# Design review: a minibinder against Yersinia pestis secreted chorismate mutase

The starting design was an 82-residue minibinder of four helices, and it had no reliably defined position on its target, the secreted chorismate mutase of Yersinia pestis. All structures here were computed, so every effect on binding is a prediction rather than a measurement.

Target sequence: QQCGQTAPLINERLSYMKDVAGYKAENHLPIEDRIQEEKVINSAMAQAESLGLNGESIKPLMVAQINAAKAIQYRYRADWLSQPEPGWQPKPLDDVRANIGELSTKILEQIAEELKTCKPAEMGDKAHFINTIRQHNLTSADVEAIFSTFNQVKLK

Starting design: SLSGLSPEDEAEARIIKIMLSDDFLYAILRKIKKAAAKVGMSKEDEELYKKLKAALKKGASDEEMLEIARLYLKYKKKLAAQ

The two are predicted to dock like this:
């Protein structure tokens, strides 16, 4: 396993947020879903514990990722008010959700592996995160929050 | 519902169910399909899989989420037995 691979995985997960926004727009669904967000957080904390991570330490990172994902979705919804994309369709929902779910698990696995086998410098600094996590409608401030909370994750 | 799970497997399925966000449900169904491609799937289980996949688009009930977890464990064990 390579060090410094958590940021690319987070970027890949965020790359699906345009598709999620498109699906929600087509089906008149709200972007924010607090019940589902709590399930995502609780699932991540439980998975983190099974991987040898301190589950409480993962929670801020999950919140930062959820907030970034919602921000991308809201910004696309705003863009589409005046700049529709009539030729664009989201990828199939089944695939999008499966990819997001798989990436969510891979991110936790990667963090656990890097904390066990990598020097802190090899896990990536703020510049690495900002240069690696790049999506339309995602700001450097969103990525800084992800980096800051990534640094809080600990082994048990 | 799937018969033949041990009490320990039923307990594990309930733990998996607690962990099921919408995205994780889709990931688990994909894992079931991949396992089934390798070890085969009964016609009964194929019908169940199709029903559960369709239910996700409406929002799976607690019982449907538990059935997904059970089917996953069944096929995970079948795959491990090869």
């Amino acid at each position: 396993q390579q060090c410094g691979q958590t940021a690319p995985l987070i970027n890949e997960r965020l790359s699906y947020m345009k598709d999620v926004a498109g699906y929600k727009a087509e089906n008149h669904l709200p972007i924010e879903d607090r019940i589902q967000e709590e399930k995502v957080i609780n699932s991540a904390m439980a998975q983190a514990e099974s991987l040898g991570l301190n589950g409480e330490s993962i929670k801020p990172l999950m919140v930062a990722q959820i907030n970034a994902a919602k921000a991308i979705q809201y910004r696309y919804r705003a863009d589409w008010l005046s700049q529709p994309e009539p030729g664009w369709q989201p990828k199939p929902l089944d695939d999008v959700r499966a990819n997001i779910g798989e990436l969510s698990t891979k991110i936790l696995e990667q963090i656990a592996e890097e904390l066990k086998t990598c020097k802190p410098a090899e896990m990536g600094d703020k510049a690495h995160f900002i240069n690696t996590i790049r999506q339309h409608n995602l700001t450097s401030a969103d990525v800084e929050a992800i980096f800051s909370t990534f640094n809080q994750v600990k082994l048990k | 519902s799937l018969s033949g799970l041990s009490p320990e497997d039923e307990a594990e399925a309930r733990i998996i169910k607690i962990m099921l966000s919408d995205d994780f449900l889709y990931a688990i169904l994909r894992k079931i399909k991949k396992a089934a491609a390798k070890v085969g799937m009964s016609k009964e289980d194929e019908e169940l899989y199709k029903k559960l996949k369709a239910a996700l688009k409406k929002g799976a009930s607690d019982e449907e989420m538990l059935e997904i977890a059970r089917l996953y464990l069944k096929y995970k064990k079948k795959l491990a037995a090869q």

Each mutant was made from the working design, meaning the best design up to that point.

## Helix 2 and its surroundings

The first mutant had isoleucine in place of Phe24 and glutamine in place of Arg30, both in helix 2, plus arginine in place of Lys76 in helix 4. It came out behind the starting design in the prediction. Neither design could be placed reliably on the target, so contacts offered no explanation.

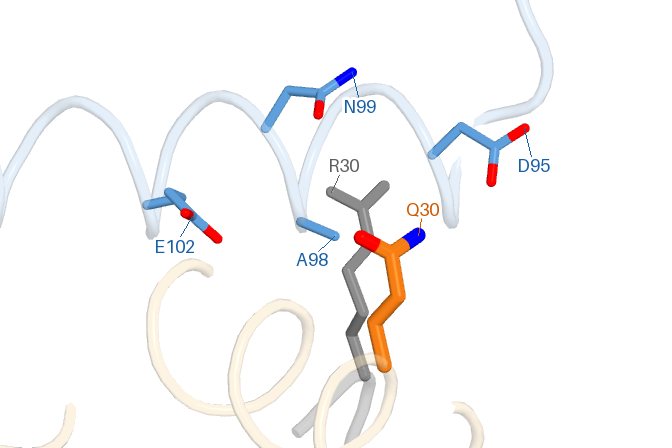
Glutamine in place of Arg30 near target Asp95, Ala98, Asn99 and Glu102, with the old side chain gray, the new one orange and target residues blue. In every panel, a dashed line is a polar contact in that particular model; a bond that most other predictions lack is treated as absent in the text.

Alanine in place of Ile16 in helix 1, aspartate in place of Ser21 in the following loop, and glutamate in place of Lys53 in helix 3 left predicted binding about level. This more acidic binder still had no settled position, and the starting design was retained.

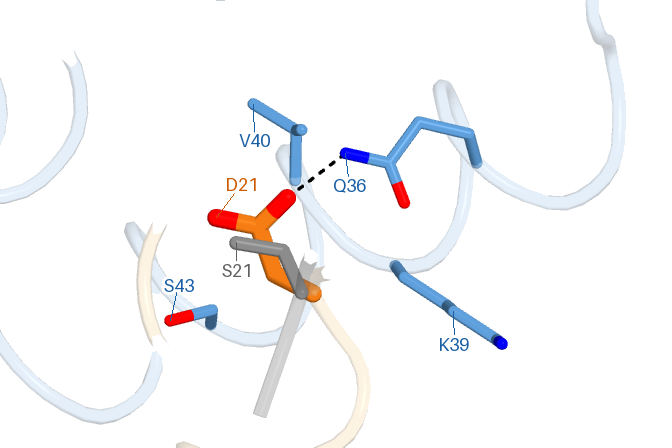
Aspartate in place of Ser21, with target Gln36, Lys39, Val40 and Ser43.

Isoleucine in place of Phe24, this time alone, made a far better predicted binder and became the working design. The binder now took up a well-defined position, with Ile24 resting against target Gly101. Glycine leaves the surface of a helix exposed, and a compact, branched side chain probably fitted there more easily than an aromatic ring. By implication, one or both of the other substitutions in the first mutant had cancelled this benefit.

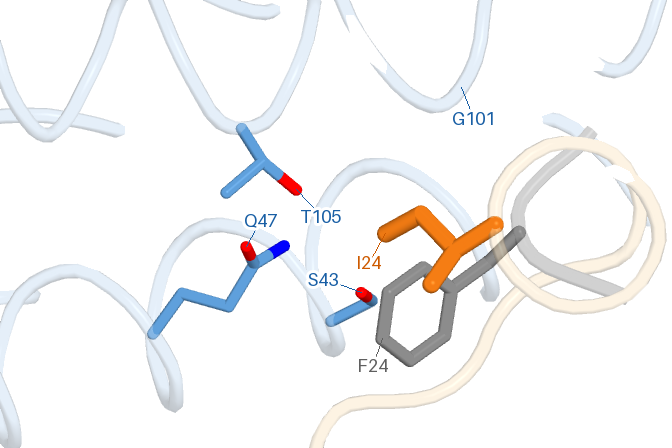
Isoleucine in place of Phe24, with target Ser43, Gln47, Gly101 and Thr105.

The next mutant combined alanine in place of Leu25 and valine in place of Ile32, both in helix 2, with arginine in place of Lys76. It came out ahead in the prediction, and all three were carried forward. None of these positions touched the target consistently before or after, and binder Asp22 lost a salt bridge to target Arg97, so the contacts did not explain the gain. The smaller side chains may have changed how helix 2 sat within the binder.

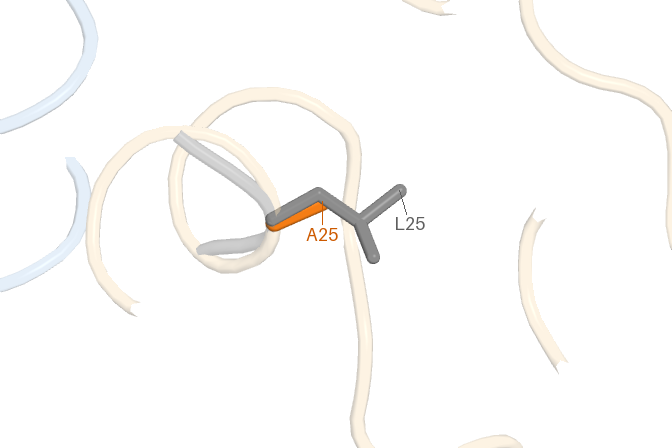
Alanine in place of Leu25, with no target residue close enough to draw.

## The face formed by helix 1, the loop and helix 2

A far poorer predicted binder resulted from histidine in place of Met19, glutamine in place of Tyr26 and lysine in place of Arg30. In the working design, Met19 lay against target Ala46 and Gln47 and made a backbone hydrogen bond to Ser43. Binder Tyr26 covered target Asp94, Arg97 and Ala98, while binder Arg30 crossed Ala98, hydrogen-bonded to Asn99 and formed a salt bridge with Glu102. The mutant lost its defined position, although no single substitution could be blamed.

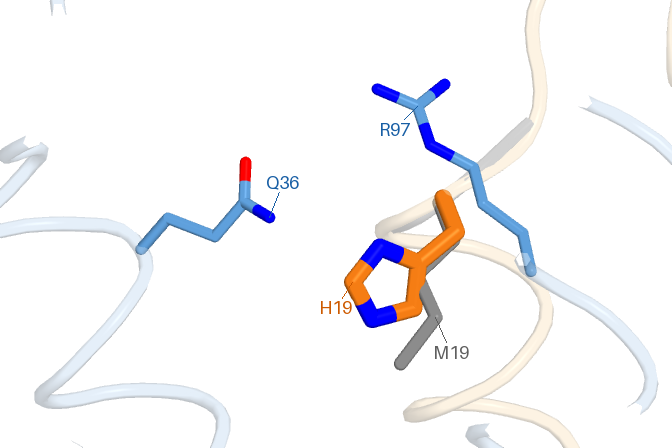
Histidine in place of Met19, with target Gln36 and Arg97 and the old binder laid onto the new pose.

With only methionine in place of Tyr26, the design fell far behind in the prediction. It could no longer be placed with confidence. Methionine is hydrophobic but narrow and flexible, which suggests that the target patch of Asp94, Arg97 and Ala98 was better served by the broad, rigid ring of tyrosine.

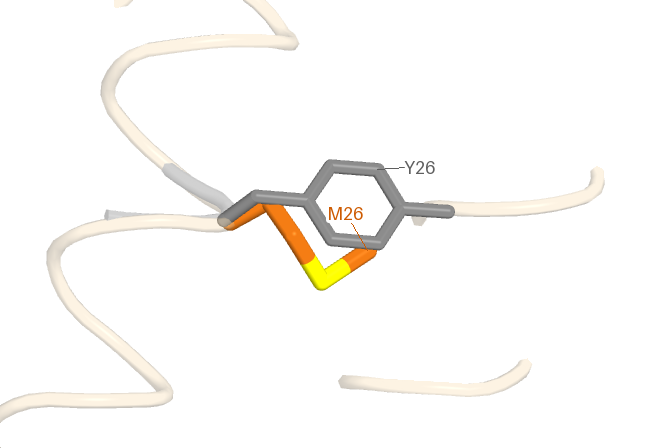
Methionine in place of Tyr26, with the old binder laid onto the new pose and no target residue near enough to draw.

Another mutant carried tyrosine in place of Met19 and aspartate in place of both Tyr26 and Ala27. It was a far poorer predicted binder, with no dependable placement. Binder Ala27 had sat close against target Ala98 and Gly101, where a charged group would probably be hard to bury. The loss of the Tyr26 ring or the change at Met19 could also have been responsible.

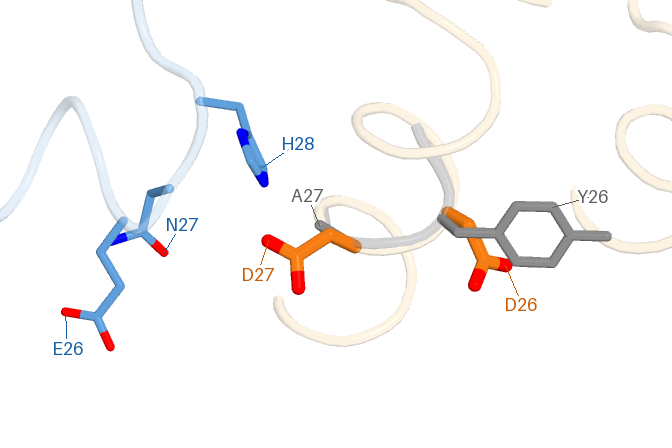
Aspartate in place of Ala27 and Tyr26, with target Glu26, Asn27 and His28 and the old binder laid onto the new pose.

Glutamine in place of Ser21, together with tyrosine in place of Asp23, came out far behind in the prediction. The small loop serine had touched target Val40, and binder Asp23 had nestled against target Arg97 and Ile100, forming a salt bridge with the arginine. Both substitutions added bulk, and tyrosine also removed the charge. Either could explain why the mutant found no settled position.

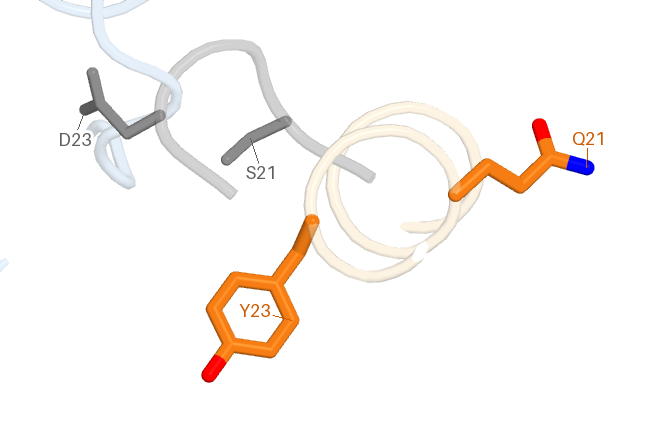
Tyrosine in place of Asp23 and glutamine in place of Ser21, with the old binder laid onto the new pose and no target residue within drawing range.

## Helix 1 and the loop

Aspartate in place of Pro7, early in helix 1, made little difference to predicted binding and was not kept. Neither residue had lasting contact with the target. Elsewhere, binder Arg30 gained a salt bridge to target Asp95, and binder Ala60 a backbone hydrogen bond to target Lys39. Added polar contacts in a model thus did not guarantee a better design.

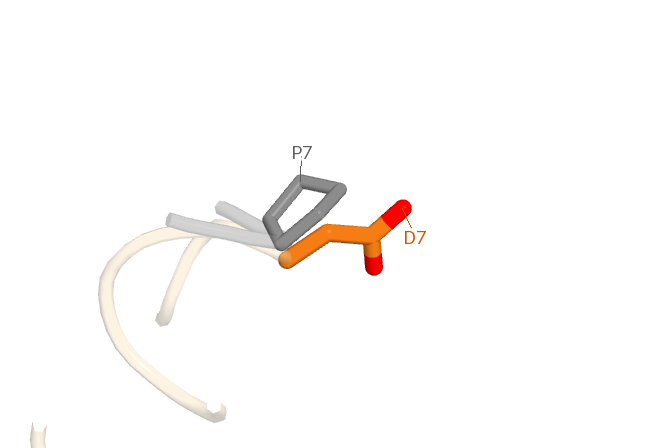
Aspartate in place of Pro7, with no target residue close enough to show.

The mutant with aspartate in place of Leu20, in the loop, was a poorer predicted binder. Leucine had only grazed target Lys39 and Ser43, whereas aspartate lay against Lys39 and formed a salt bridge with it. However, binder Asp22 lost its own bridge to that lysine. The contacts with target Ser43 and Gln47 passed from binder Met19 to Ile18, and binder Lys17 met target Ala46. The new charge seems to have competed with an existing pairing and shifted helix 1.

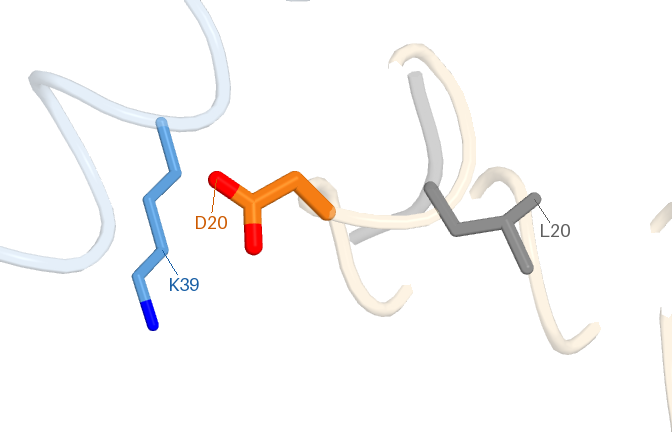
Aspartate in place of Leu20, with target Lys39 and the old binder laid onto the new pose.

## The charged residues of helix 2

Tyrosine in place of Arg30 put the mutant far behind the working design in the prediction. Its position on the target became uncertain. Arginine had offered a long stem to target Ala98 and a charged, hydrogen-bonding tip to Asn99 and Glu102. A rigid, neutral ring could not reproduce the salt bridge, a likely reason for the loss.

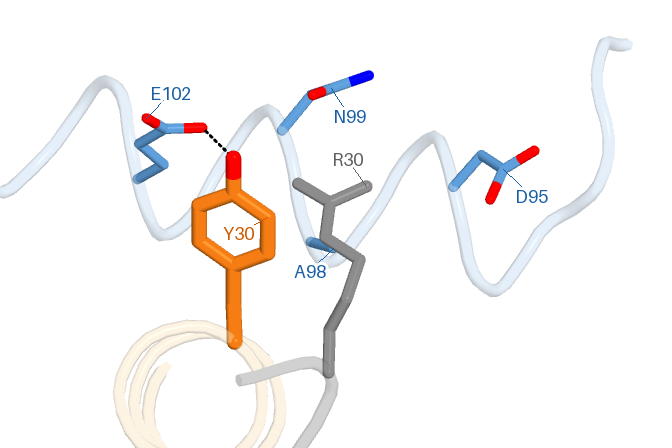
Tyrosine in place of Arg30, with target Asp95, Ala98, Asn99 and Glu102.

Pairing glutamate in place of Asp23 with glutamine in place of Arg30 gave a far poorer predicted binder. Binder Glu23 still touched target Arg97 and Ile100 and added a hydrogen bond to Gln36, but it lacked the salt bridge to Arg97 despite keeping the charge. Binder Gln30 stayed against target Ala98 without the links to Asn99 and Glu102. The missing salt bridges plausibly drove the decline, though the two substitutions were not separated.

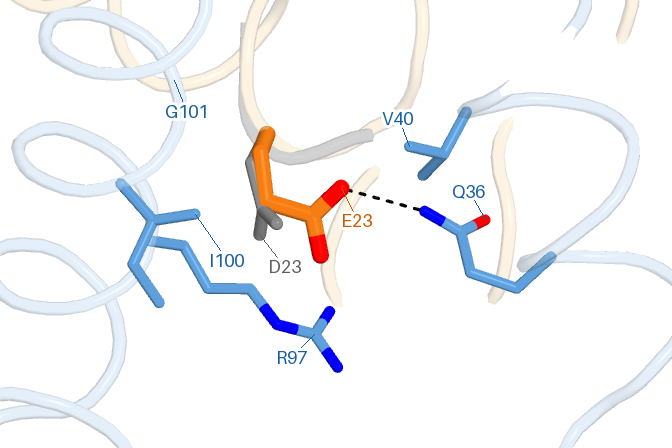
Glutamate in place of Asp23, with target Gln36, Val40, Arg97, Ile100 and Gly101.

## The contact face and its supporting helices

Glutamine in place of Ser21, valine in place of Ile24 and arginine in place of Tyr75 together came out far behind in the prediction. Binder Gln21 left target Val40 for Lys39 and a backbone hydrogen bond to Gln36. Binder Val24 still met target Gly101, and position 75 in helix 4 had no regular target contact in either form.

Binder Ile15 and Ile18 moved against target Ala46, with Ile18 also reaching Asn42. Meanwhile, binder Met19 lost its hydrogen bond to target Ser43, Asp22 its salt bridge to target Lys39, and Ala27 its contact with target Gly101. The whole face appeared to have shifted, with no one substitution identifiable as the cause.

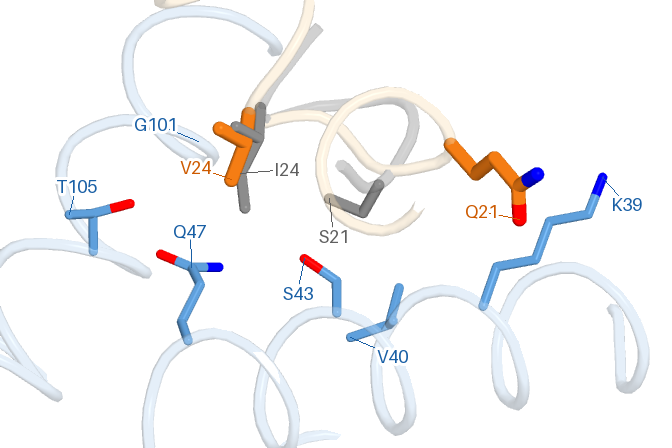
Valine in place of Ile24 and glutamine in place of Ser21, with target Lys39, Val40, Ser43, Gln47, Gly101 and Thr105.

Lysine in place of Ile18 in helix 1, with leucine in place of Tyr49 in helix 3, yielded a better predicted binder, which became the working design. Ile18 had brushed target Ser43 and Ala46, and Lys18 made similarly light contact with these and Asn42. Neither residue at binder position 49 engaged the target consistently. Lysine may suit a partly exposed rim better than isoleucine, but the contacts explained little, and either substitution could have supplied the gain.

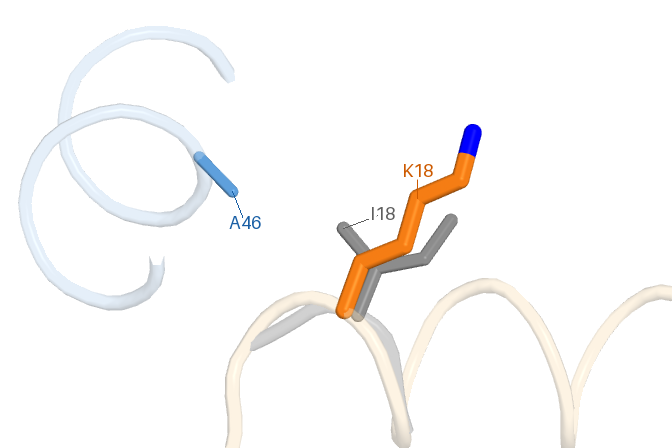
Lysine in place of Ile18, beside target Ala46.

With aspartate in place of Ser21 and alanine in place of Val32, the next mutant dropped far behind in the prediction. It had no clear position on the target. Aspartate may have been unwelcome beside the target's hydrophobic Val40, or alanine may have weakened the binder's own packing, since Val32 had no persistent target contact. The earlier mutant containing Asp21 had come out level, but its parent had no defined interface to lose.

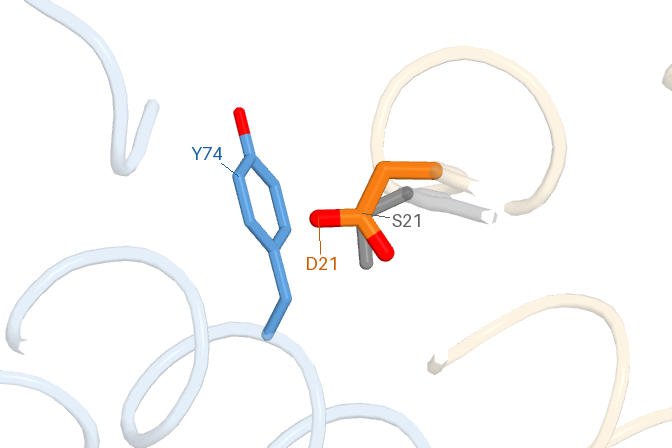
Aspartate in place of Ser21, with target Tyr74 and the old binder laid onto the new pose.

Glutamine in place of Asp22 and methionine in place of Ala27, both in helix 2, made a far poorer predicted binder. Binder Gln22 touched target Gln36 and Arg97 and made a backbone hydrogen bond to Gln36, but gave up the salt bridge to Lys39. Binder Met27 kept alanine's contacts with target Gly101 and Glu102 while losing Ala98.

Target Glu102 switched its salt bridge from binder Arg30 to Lys31, and Arg30 hydrogen-bonded to the backbone of target Ala98. Binder Met19 left target Ala46, and binder Lys57 reached target Leu93. The lost charge, the added bulk or both may have displaced helix 2.

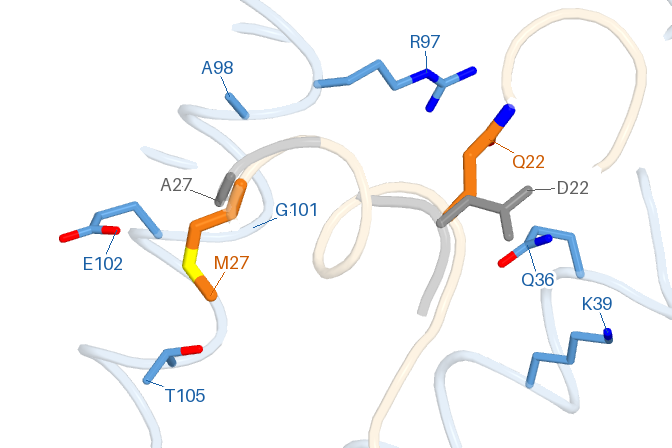
Methionine in place of Ala27 and glutamine in place of Asp22, with target Gln36, Lys39, Arg97, Ala98, Gly101, Glu102 and Thr105.

## The interface as a whole

The best design overall was the mutant that introduced Lys18 and Leu49, which also carried Ile24, Ala25, Val32 and Arg76. It was a far better predicted binder than the starting design, with a confidently modelled interface.

Final design: SLSGLSPEDEAEARIIKKMLSDDIAYAILRKVKKAAAKVGMSKEDEELLKKLKAALKKGASDEEMLEIARLYLKYRKKLAAQ

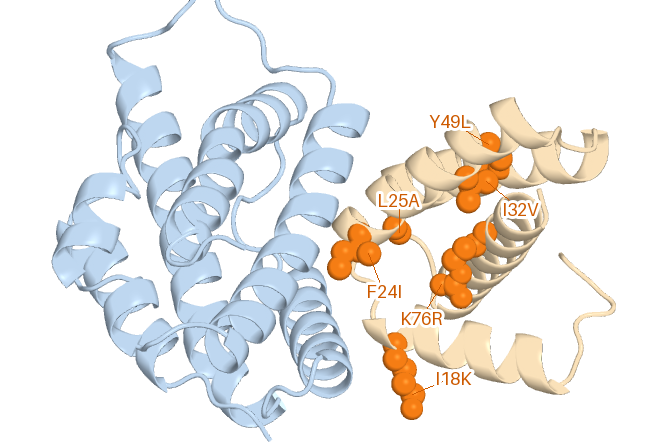
The final complex, with the target pale blue, the binder pale orange and side chains that differ from the start shown as orange spheres.

The predictions favored a binder spanning two helical stretches of the target, Gln36 to Gln47 and Asp94 to Glu102. At the centre they favored compact, nonpolar side chains, with binder Ile24 and Ala27 against target Gly101, next to the aromatic Tyr26 over target Asp94, Arg97 and Ala98. Complementary charges flanked this centre: binder Asp22 for target Lys39, binder Asp23 for target Arg97, and binder Arg30 for target Glu102. A small Ser21 against target Val40 and a flexible, hydrophobic Met19 against target Ala46 and Gln47 completed the face.

Single substitutions supported Ile24, Tyr26 and Arg30 most directly, while the other preferences rested on combined mutants. The predictions disfavored phenylalanine at binder position 24, methionine at 26, tyrosine at 30 and a competing acid at 20. Less certainly, they disfavored bulk or charge at 21 and 27, and any exchange of the flanking salt bridges for neutral contacts.